# Shaping a minibinder for an actinomycete N-acetyltransferase domain protein

The target, an N-acetyltransferase domain-containing protein from Actinomycetes: MTSTLSAAAIESERVVVRKARDADRDGLIEVFTDPEVRRYLGGPRPRAQVEGFLDHLGAVEGGYVVADRETDAFFGMLALAPRDPDLPGHVTPEGGELELSYVLRQAAWGRGLAFEATTAVLRAAARELPEQPVLVVTQAANQAARKLAGRLGFEEVDTFEAHDAAQVLAVAPLGSFRE

The starting minibinder, 63 residues long: MTKKELLKKLRELRREYREEYGFEPEDPIEFFEFIKEKVKDDPEYLEYLPFFFAYIVFSYLFR

Here is the predicted structure of the unmutated complex.
Amino acid sequence: MTSTLSAAAIESERVVVRKARDADRDGLIEVFTDPEVRRYLGGPRPRAQVEGFLDHLGAVEGGYVVADRETDAFFGMLALAPRDPDLPGHVTPEGGELELSYVLRQAAWGRGLAFEATTAVLRAAARELPEQPVLVVTQAANQAARKLAGRLGFEEVDTFEAHDAAQVLAVAPLGSFRE
Amino acid sequence: MTKKELLKKLRELRREYREEYGFEPEDPIEFFEFIKEKVKDDPEYLEYLPFFFAYIVFSYLFR
């Protein structure tokens, strides 16, 4: 697939973006069950469902863990994968554009780690993948996510209703991240 | 197999699930097991099970 990265790990100053390991299990459960983390992501997921998909996590393409570069401590999850063309929020007629998503545990907030991790992943993708649009979709109420997308250079281009909330679609050309 | 063809197949599998059970697939693990059963005799789609799983999981986790 021309939409996935070949690197086993992407490093930046403070984080490594890598495939999940068994040691990440508790952190992954936390980010999908913590109501504060999930406020703009449809609320806490049932623990049994989260545990169930973790048994398959090694098969997840386009999904990564964000961890501390020095200690390997879990900070969160990041995905870079095609958006479903059956959902609203596209900038091409065929859909399936690359979509950036992320979630960090509360203890990792307020330190610039999401910006650092997303920047590193987008740069790696820009060097390896064909030129294409990249999307961010977030609830309109999620001001932190909208600000981070703006800092990355995404432009808000549409709004729509989904998952019982107003959503914002933002887009950037993948090539804009090469630096 | 192209990304477009795989997403078209996923759309088709969602429709088949809805026709069989009368509601949308909401449990990502249950839906992934449904997909595995539906494509079990098709080696081309079996090769792409990781794509289907990733897509289902990300749609569920980030919505």

The binder's third helix lies across a largely hydrophobic site that includes target Phe32, Phe53, Val60 and a sheet bearing Met77, Ala79 and Val103. Its first helix meets an acidic target loop around Asp84, Pro85 and Asp86. All structures and outcomes here are predictions rather than measurements, and real binding may differ.

Each mutant is built on and compared with the incumbent, the best design so far. Its changes carry forward only if it becomes the incumbent.

## The third helix and its surroundings

Binder Glu26 has no lasting target partner, while Leu61 touches target Phe32 and Phe53 and hydrogen-bonds through its backbone to Arg38. What do E26R and L61Y do together?

Result: The predicted effect is negative, and the binder can no longer be placed reliably. Tyrosine may be too bulky at position 61, though either change could be responsible.

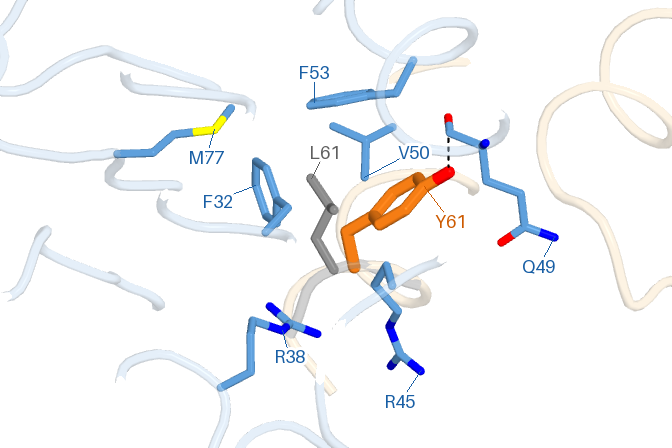
L61Y beside target Phe32, Arg38 and Phe53, with the old side chain gray, the new one orange and target residues blue. Here and below, any dashes link polar atoms that lie close in one sampled model; the text goes by what most predictions agree on, which may be fewer bonds.

Binder Arg14 forms a salt bridge with target Asp84, and binder Val57 rests against target Phe53. How does a mutant with R14P and V57T fare?

Result: It is predicted to be neutral. Thr57 keeps valine's contact, whereas Pro14 loses the bridge. Binder Arg11 now pairs with target Asp84, which may compensate.

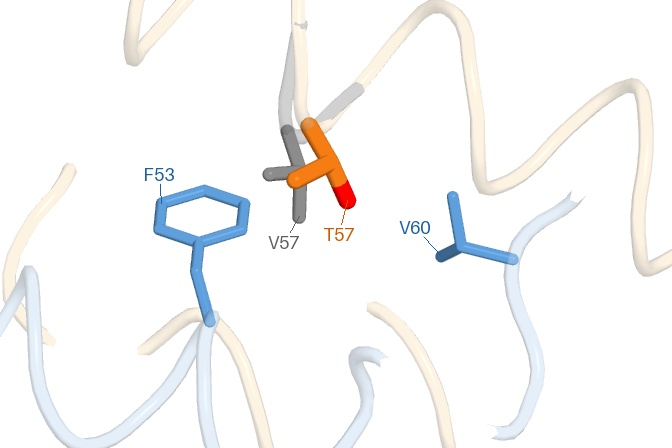
V57T with target Phe53 and Val60.

Binder Phe58 spans a target patch including Val60, Met77 and Ala81, while binder Phe62 covers target Ala79 and Ser101 to Val103. What follows from F58S with F62E?

Result: The pair is predicted to weaken binding. No dependable binding mode emerges, plausibly because polar side chains cover this surface poorly, but the two effects cannot be separated.

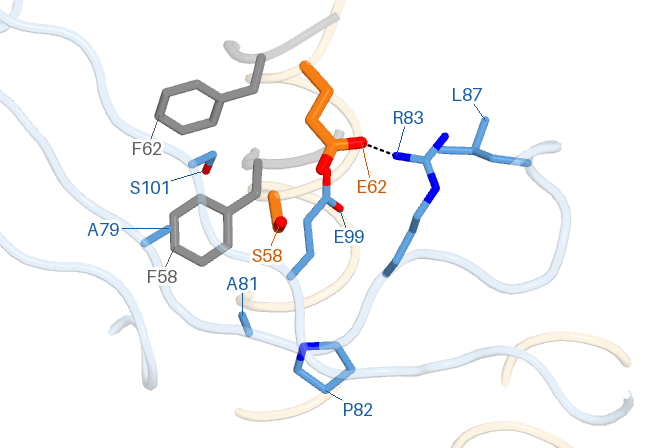
F58S and F62E near target Ala79, Ala81 and Ser101.

## The polar rim

Binder Lys4 only grazes target Glu94. Does K4Q matter?

Result: The predicted effect is neutral. Glutamine just brushes target Glu94 and Gly95, suggesting that the charge contributes little here.

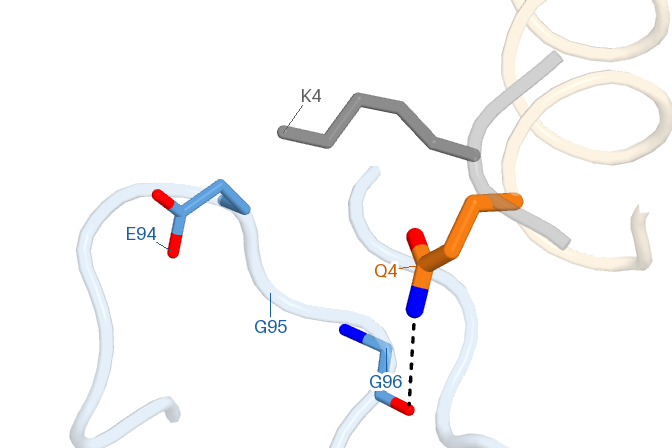
K4Q beside target Glu94, Gly95 and Gly96.

The binder's terminal Arg63 touches target His163 and sits near the similarly charged target Arg45. What does R63N do?

Result: Predicted binding stays about level. Asparagine removes the like-charge pairing and hydrogen-bonds to target His163, but polar contacts at a chain end may be worth little in competition with water.

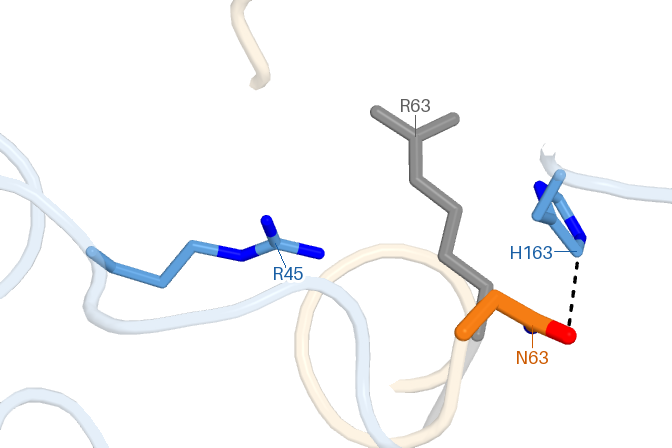
R63N with target Arg45 and His163.

Asp27, in a binder loop, makes glancing contact with target Gln49. What is the effect of D27N?

Result: This change is predicted to be neutral. The amide keeps the same faint contact, which apparently needs no negative charge.

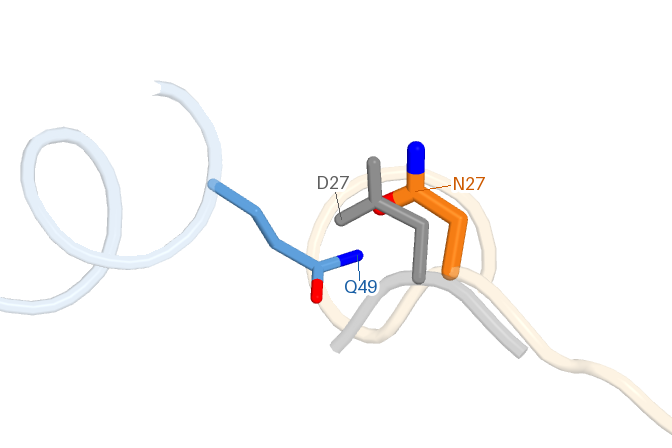
D27N next to target Gln49.

## The hydrophobic center

Binder Val57 leans on target Phe53. What happens with V57S?

Result: No appreciable effect is predicted. Serine still reaches that ring, as threonine does, so valine seems to offer little over small polar residues.

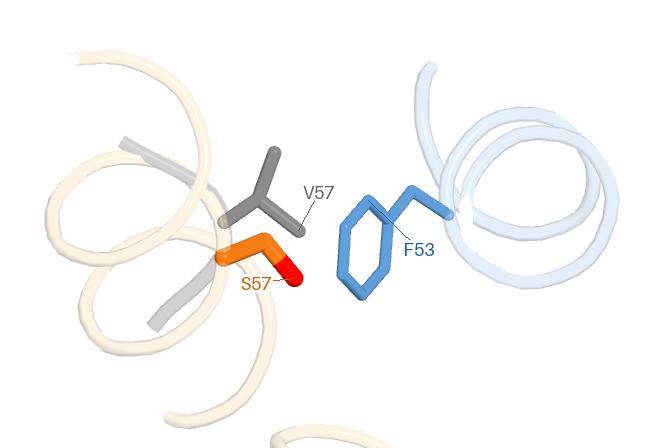
V57S against target Phe53.

Binder Val57 meets target Phe53, and binder Phe58 stretches from target Val60 to the sheet. How do V57I and F58I fare together?

Result: They are predicted to strengthen binding, and this mutant becomes the incumbent. Ile57 reaches both target Phe53 and Val60, while Ile58 keeps Val60 but sheds most of the ring's contacts. Binder Tyr60 also settles against target Phe32 and Phe53. The helix may seat better overall, though neither change can be credited alone.

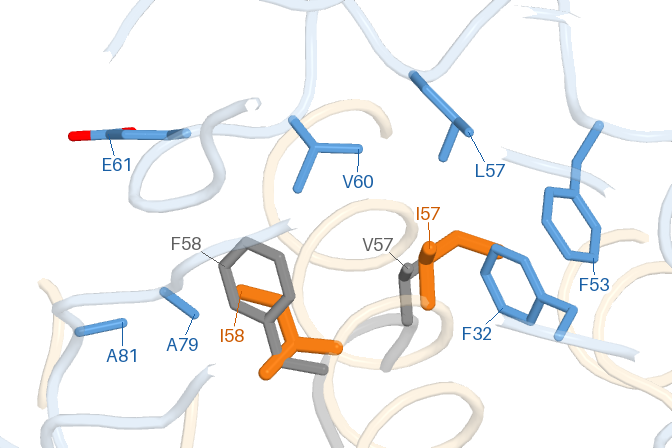
V57I and F58I among target Phe53, Val60 and Ala79.

Binder Ile58 now rests on target Val60. What does I58Y bring?

Result: The change is predicted to be deleterious. Tyrosine extends to target Ala79 and Ala81 and hydrogen-bonds to the backbone of Glu61 and Gly63, while binder Lys3 loses its bonds to target Ser3 and Thr4. The ring may win local contacts at the expense of fit elsewhere.

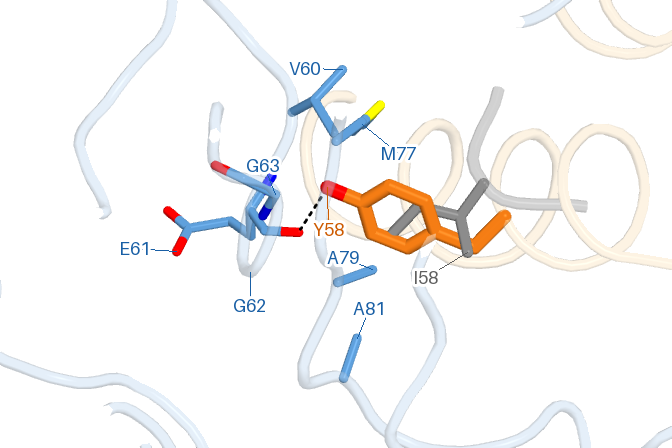
I58Y with target Val60, Glu61, Gly63 and Ala79.

Binder Leu61 now nestles among target Phe32, Met77 and Val103, its backbone bonded to Arg38. How does L61D fare?

Result: The predicted effect is negative. Aspartate forms salt bridges with target Arg38 and Arg45, but leaves Met77 and Val103, and the binder shifts. The ion pairs probably fail to repay the lost hydrophobic packing.

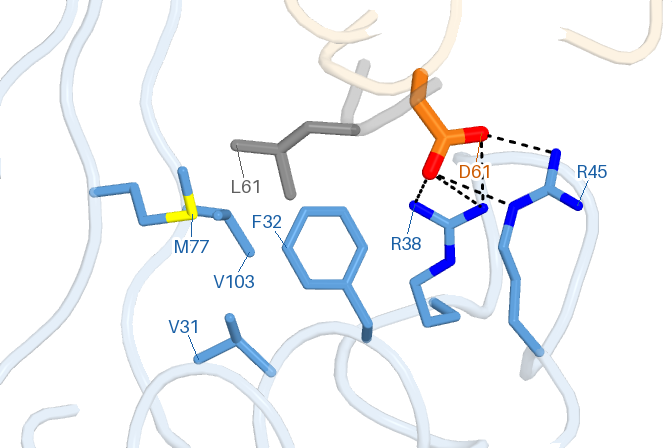
L61D among target Phe32, Arg38, Arg45 and Met77.

## The target's amino terminus

Binder Lys3 hydrogen-bonds to target Ser3 and Thr4. What comes of K3F?

Result: It is predicted to diminish binding. The ring lies against target Met1, Ser3 and Pro82 but cannot supply lysine's hydrogen bonds, and binder residues 27 to 29 lose contacts too. Either loss could contribute.

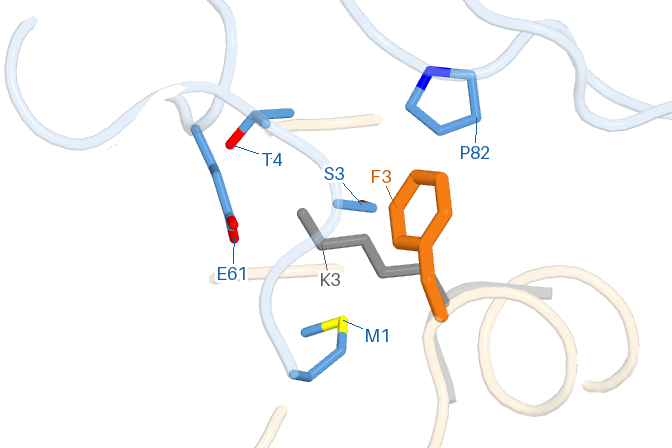
K3F near target Met1, Ser3, Thr4 and Pro82.

## Around the target's helices

Binder Leu61 contacts target Phe32, Met77 and Val103. What about L61V?

Result: The change is predicted to be beneficial and joins the incumbent. Valine retains target Phe32, Met77 and the backbone bond to Arg38, while binder Phe62 gains contact with target Met77. A compact nonpolar residue may leave its neighbor more room.

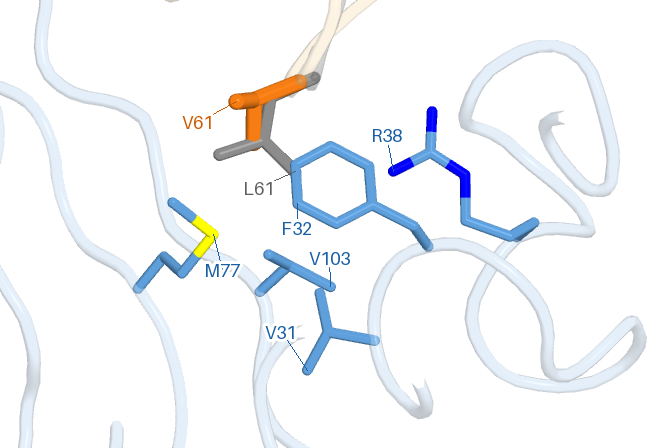
L61V with target Phe32, Arg38, Met77 and Val103.

The binder's own Phe53 lies on target His56 and Val60. Does F53W make a difference?

Result: The predicted effect is neutral. Tryptophan moves to target Leu57, touching it and hydrogen-bonding to its backbone, in what looks like an even trade.

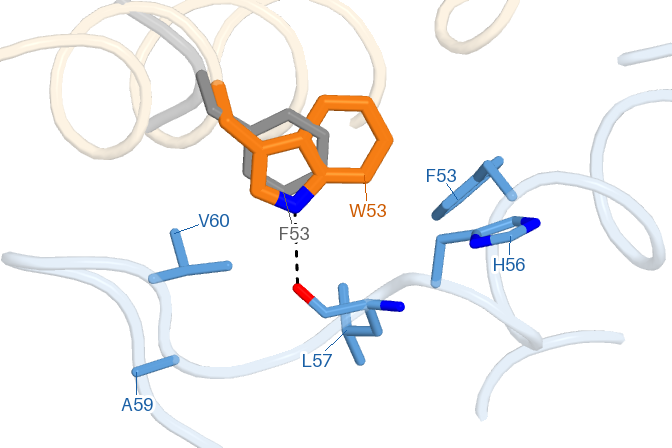
Binder F53W beside target His56, Leu57 and Val60.

Pro28, at the start of the binder's second helix, touches target Phe53. How does P28I fare?

Result: This mutant is predicted to weaken binding. Isoleucine keeps the same partner, so the contacts offer no clear explanation. Proline's rigidity may help shape the start of the helix.

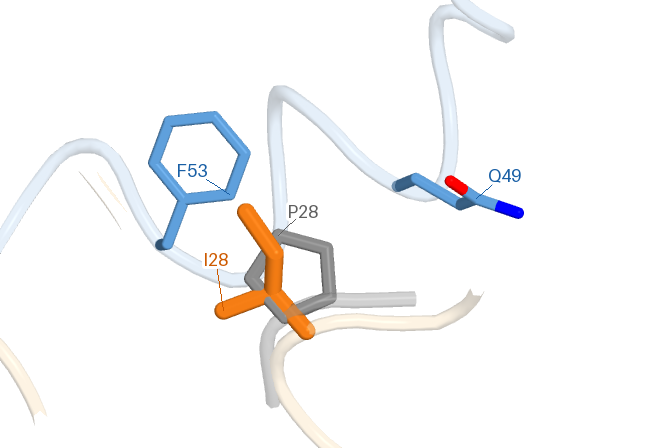
P28I with target Gln49 and Phe53.

## The sheet and the acidic loop

Binder Phe62 covers target Met77 to Ala79 and Ser101 to Val103. What does F62T do?

Result: The predicted effect is strongly negative, and the binder's placement becomes uncertain. Threonine is probably too small and polar to replace a ring lying across these strands, consistent with the earlier mutant containing F62E.

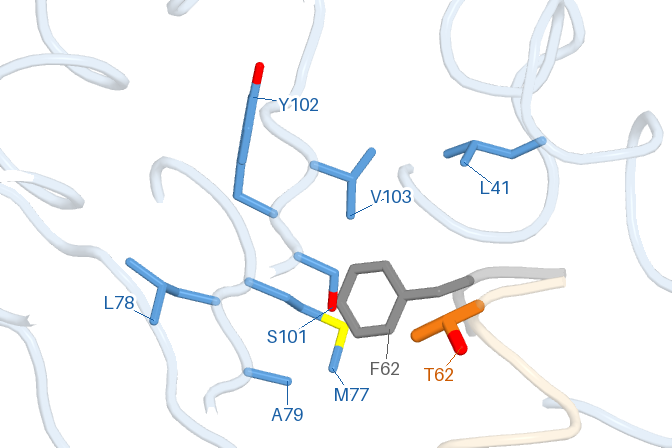
F62T over target Met77, Ala79, Ser101 and Val103.

Binder Arg63 now touches target Leu87, close to the positive target Arg83. What follows from R63H?

Result: It is predicted to be neutral. Histidine lies against target His163 instead. As with asparagine, the chain end seems tolerant.

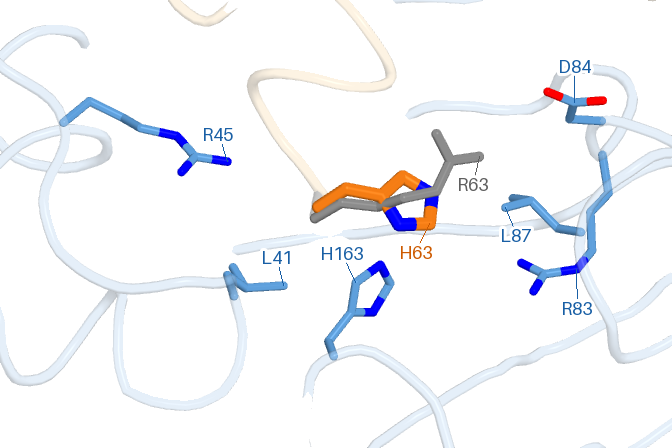
R63H among target Arg83, Leu87 and His163.

Leu7, on the binder's first helix, touches target Pro85. What is the effect of L7F?

Result: It is predicted to boost binding greatly, giving a new incumbent. Phenylalanine spreads over target Pro82, Asp84 and Pro85, and binder Arg63 gains a salt bridge with target Glu99. Aromatic faces pack well against proline rings, which likely explains much of the gain.

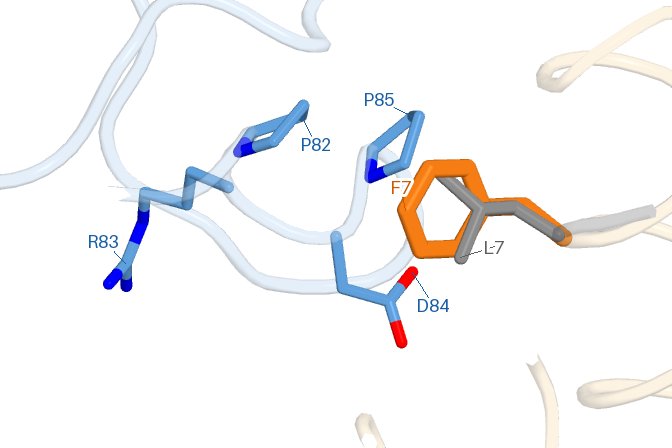
L7F against target Pro82, Asp84 and Pro85.

Binder Arg11 lies against target Asp86 and forms a salt bridge with it. Does R11K alter the outcome?

Result: Predicted binding is essentially unchanged. Lysine preserves both interactions, suggesting that either positive side chain serves.

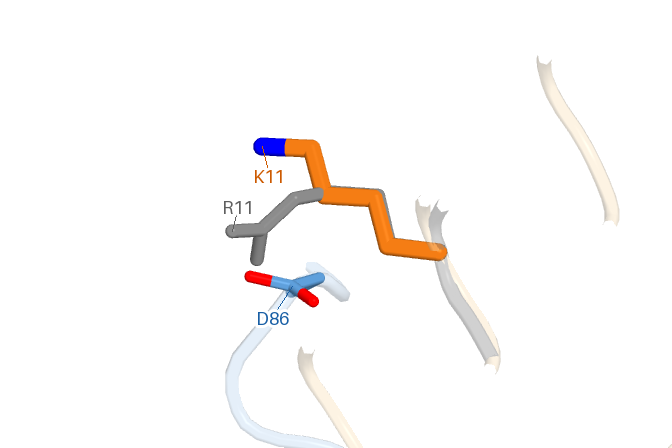
R11K beside target Asp86.

## The whole interface

The best design carries L7F, V57I, F58I and L61V, and their combined predicted effect is strongly positive relative to the start.

Its sequence: MTKKELFKKLRELRREYREEYGFEPEDPIEFFEFIKEKVKDDPEYLEYLPFFFAYIIISYVFR

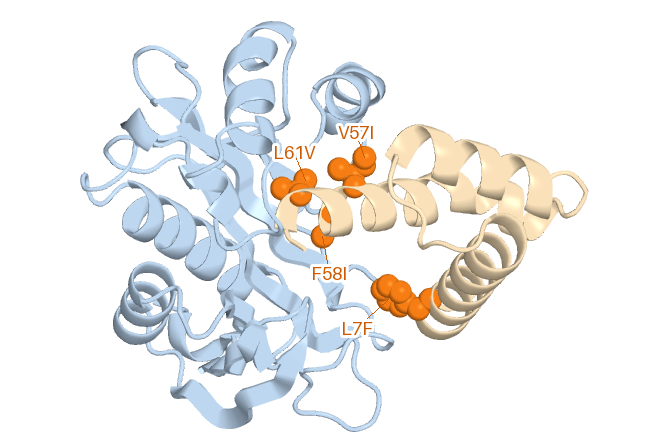
The final complex, with the target pale blue, the binder pale orange and side chains that differ from the start as orange spheres.

The predictions favor an aromatic residue at binder position 62, across the target's sheet, and another at 7, against target Pro82 and Pro85. In the hydrophobic center they favor branched aliphatic side chains: valine at 61 against target Phe32 and Met77, and isoleucines at 57 and 58, supported as a pair, around target Val60.

Around these, they favor keeping binder Pro28 and the hydrogen-bonding Lys3. Arginine and lysine serve equally at binder position 11, opposite target Asp86, and positions 4, 27 and 63 tolerate the polar alternatives tried.

They disfavor a small polar residue at binder position 62, aspartate at 61, tyrosine at 58 and phenylalanine at 3. In these models, extra salt bridges or hydrogen bonds in the center appear to be no substitute for a nonpolar side chain that fits.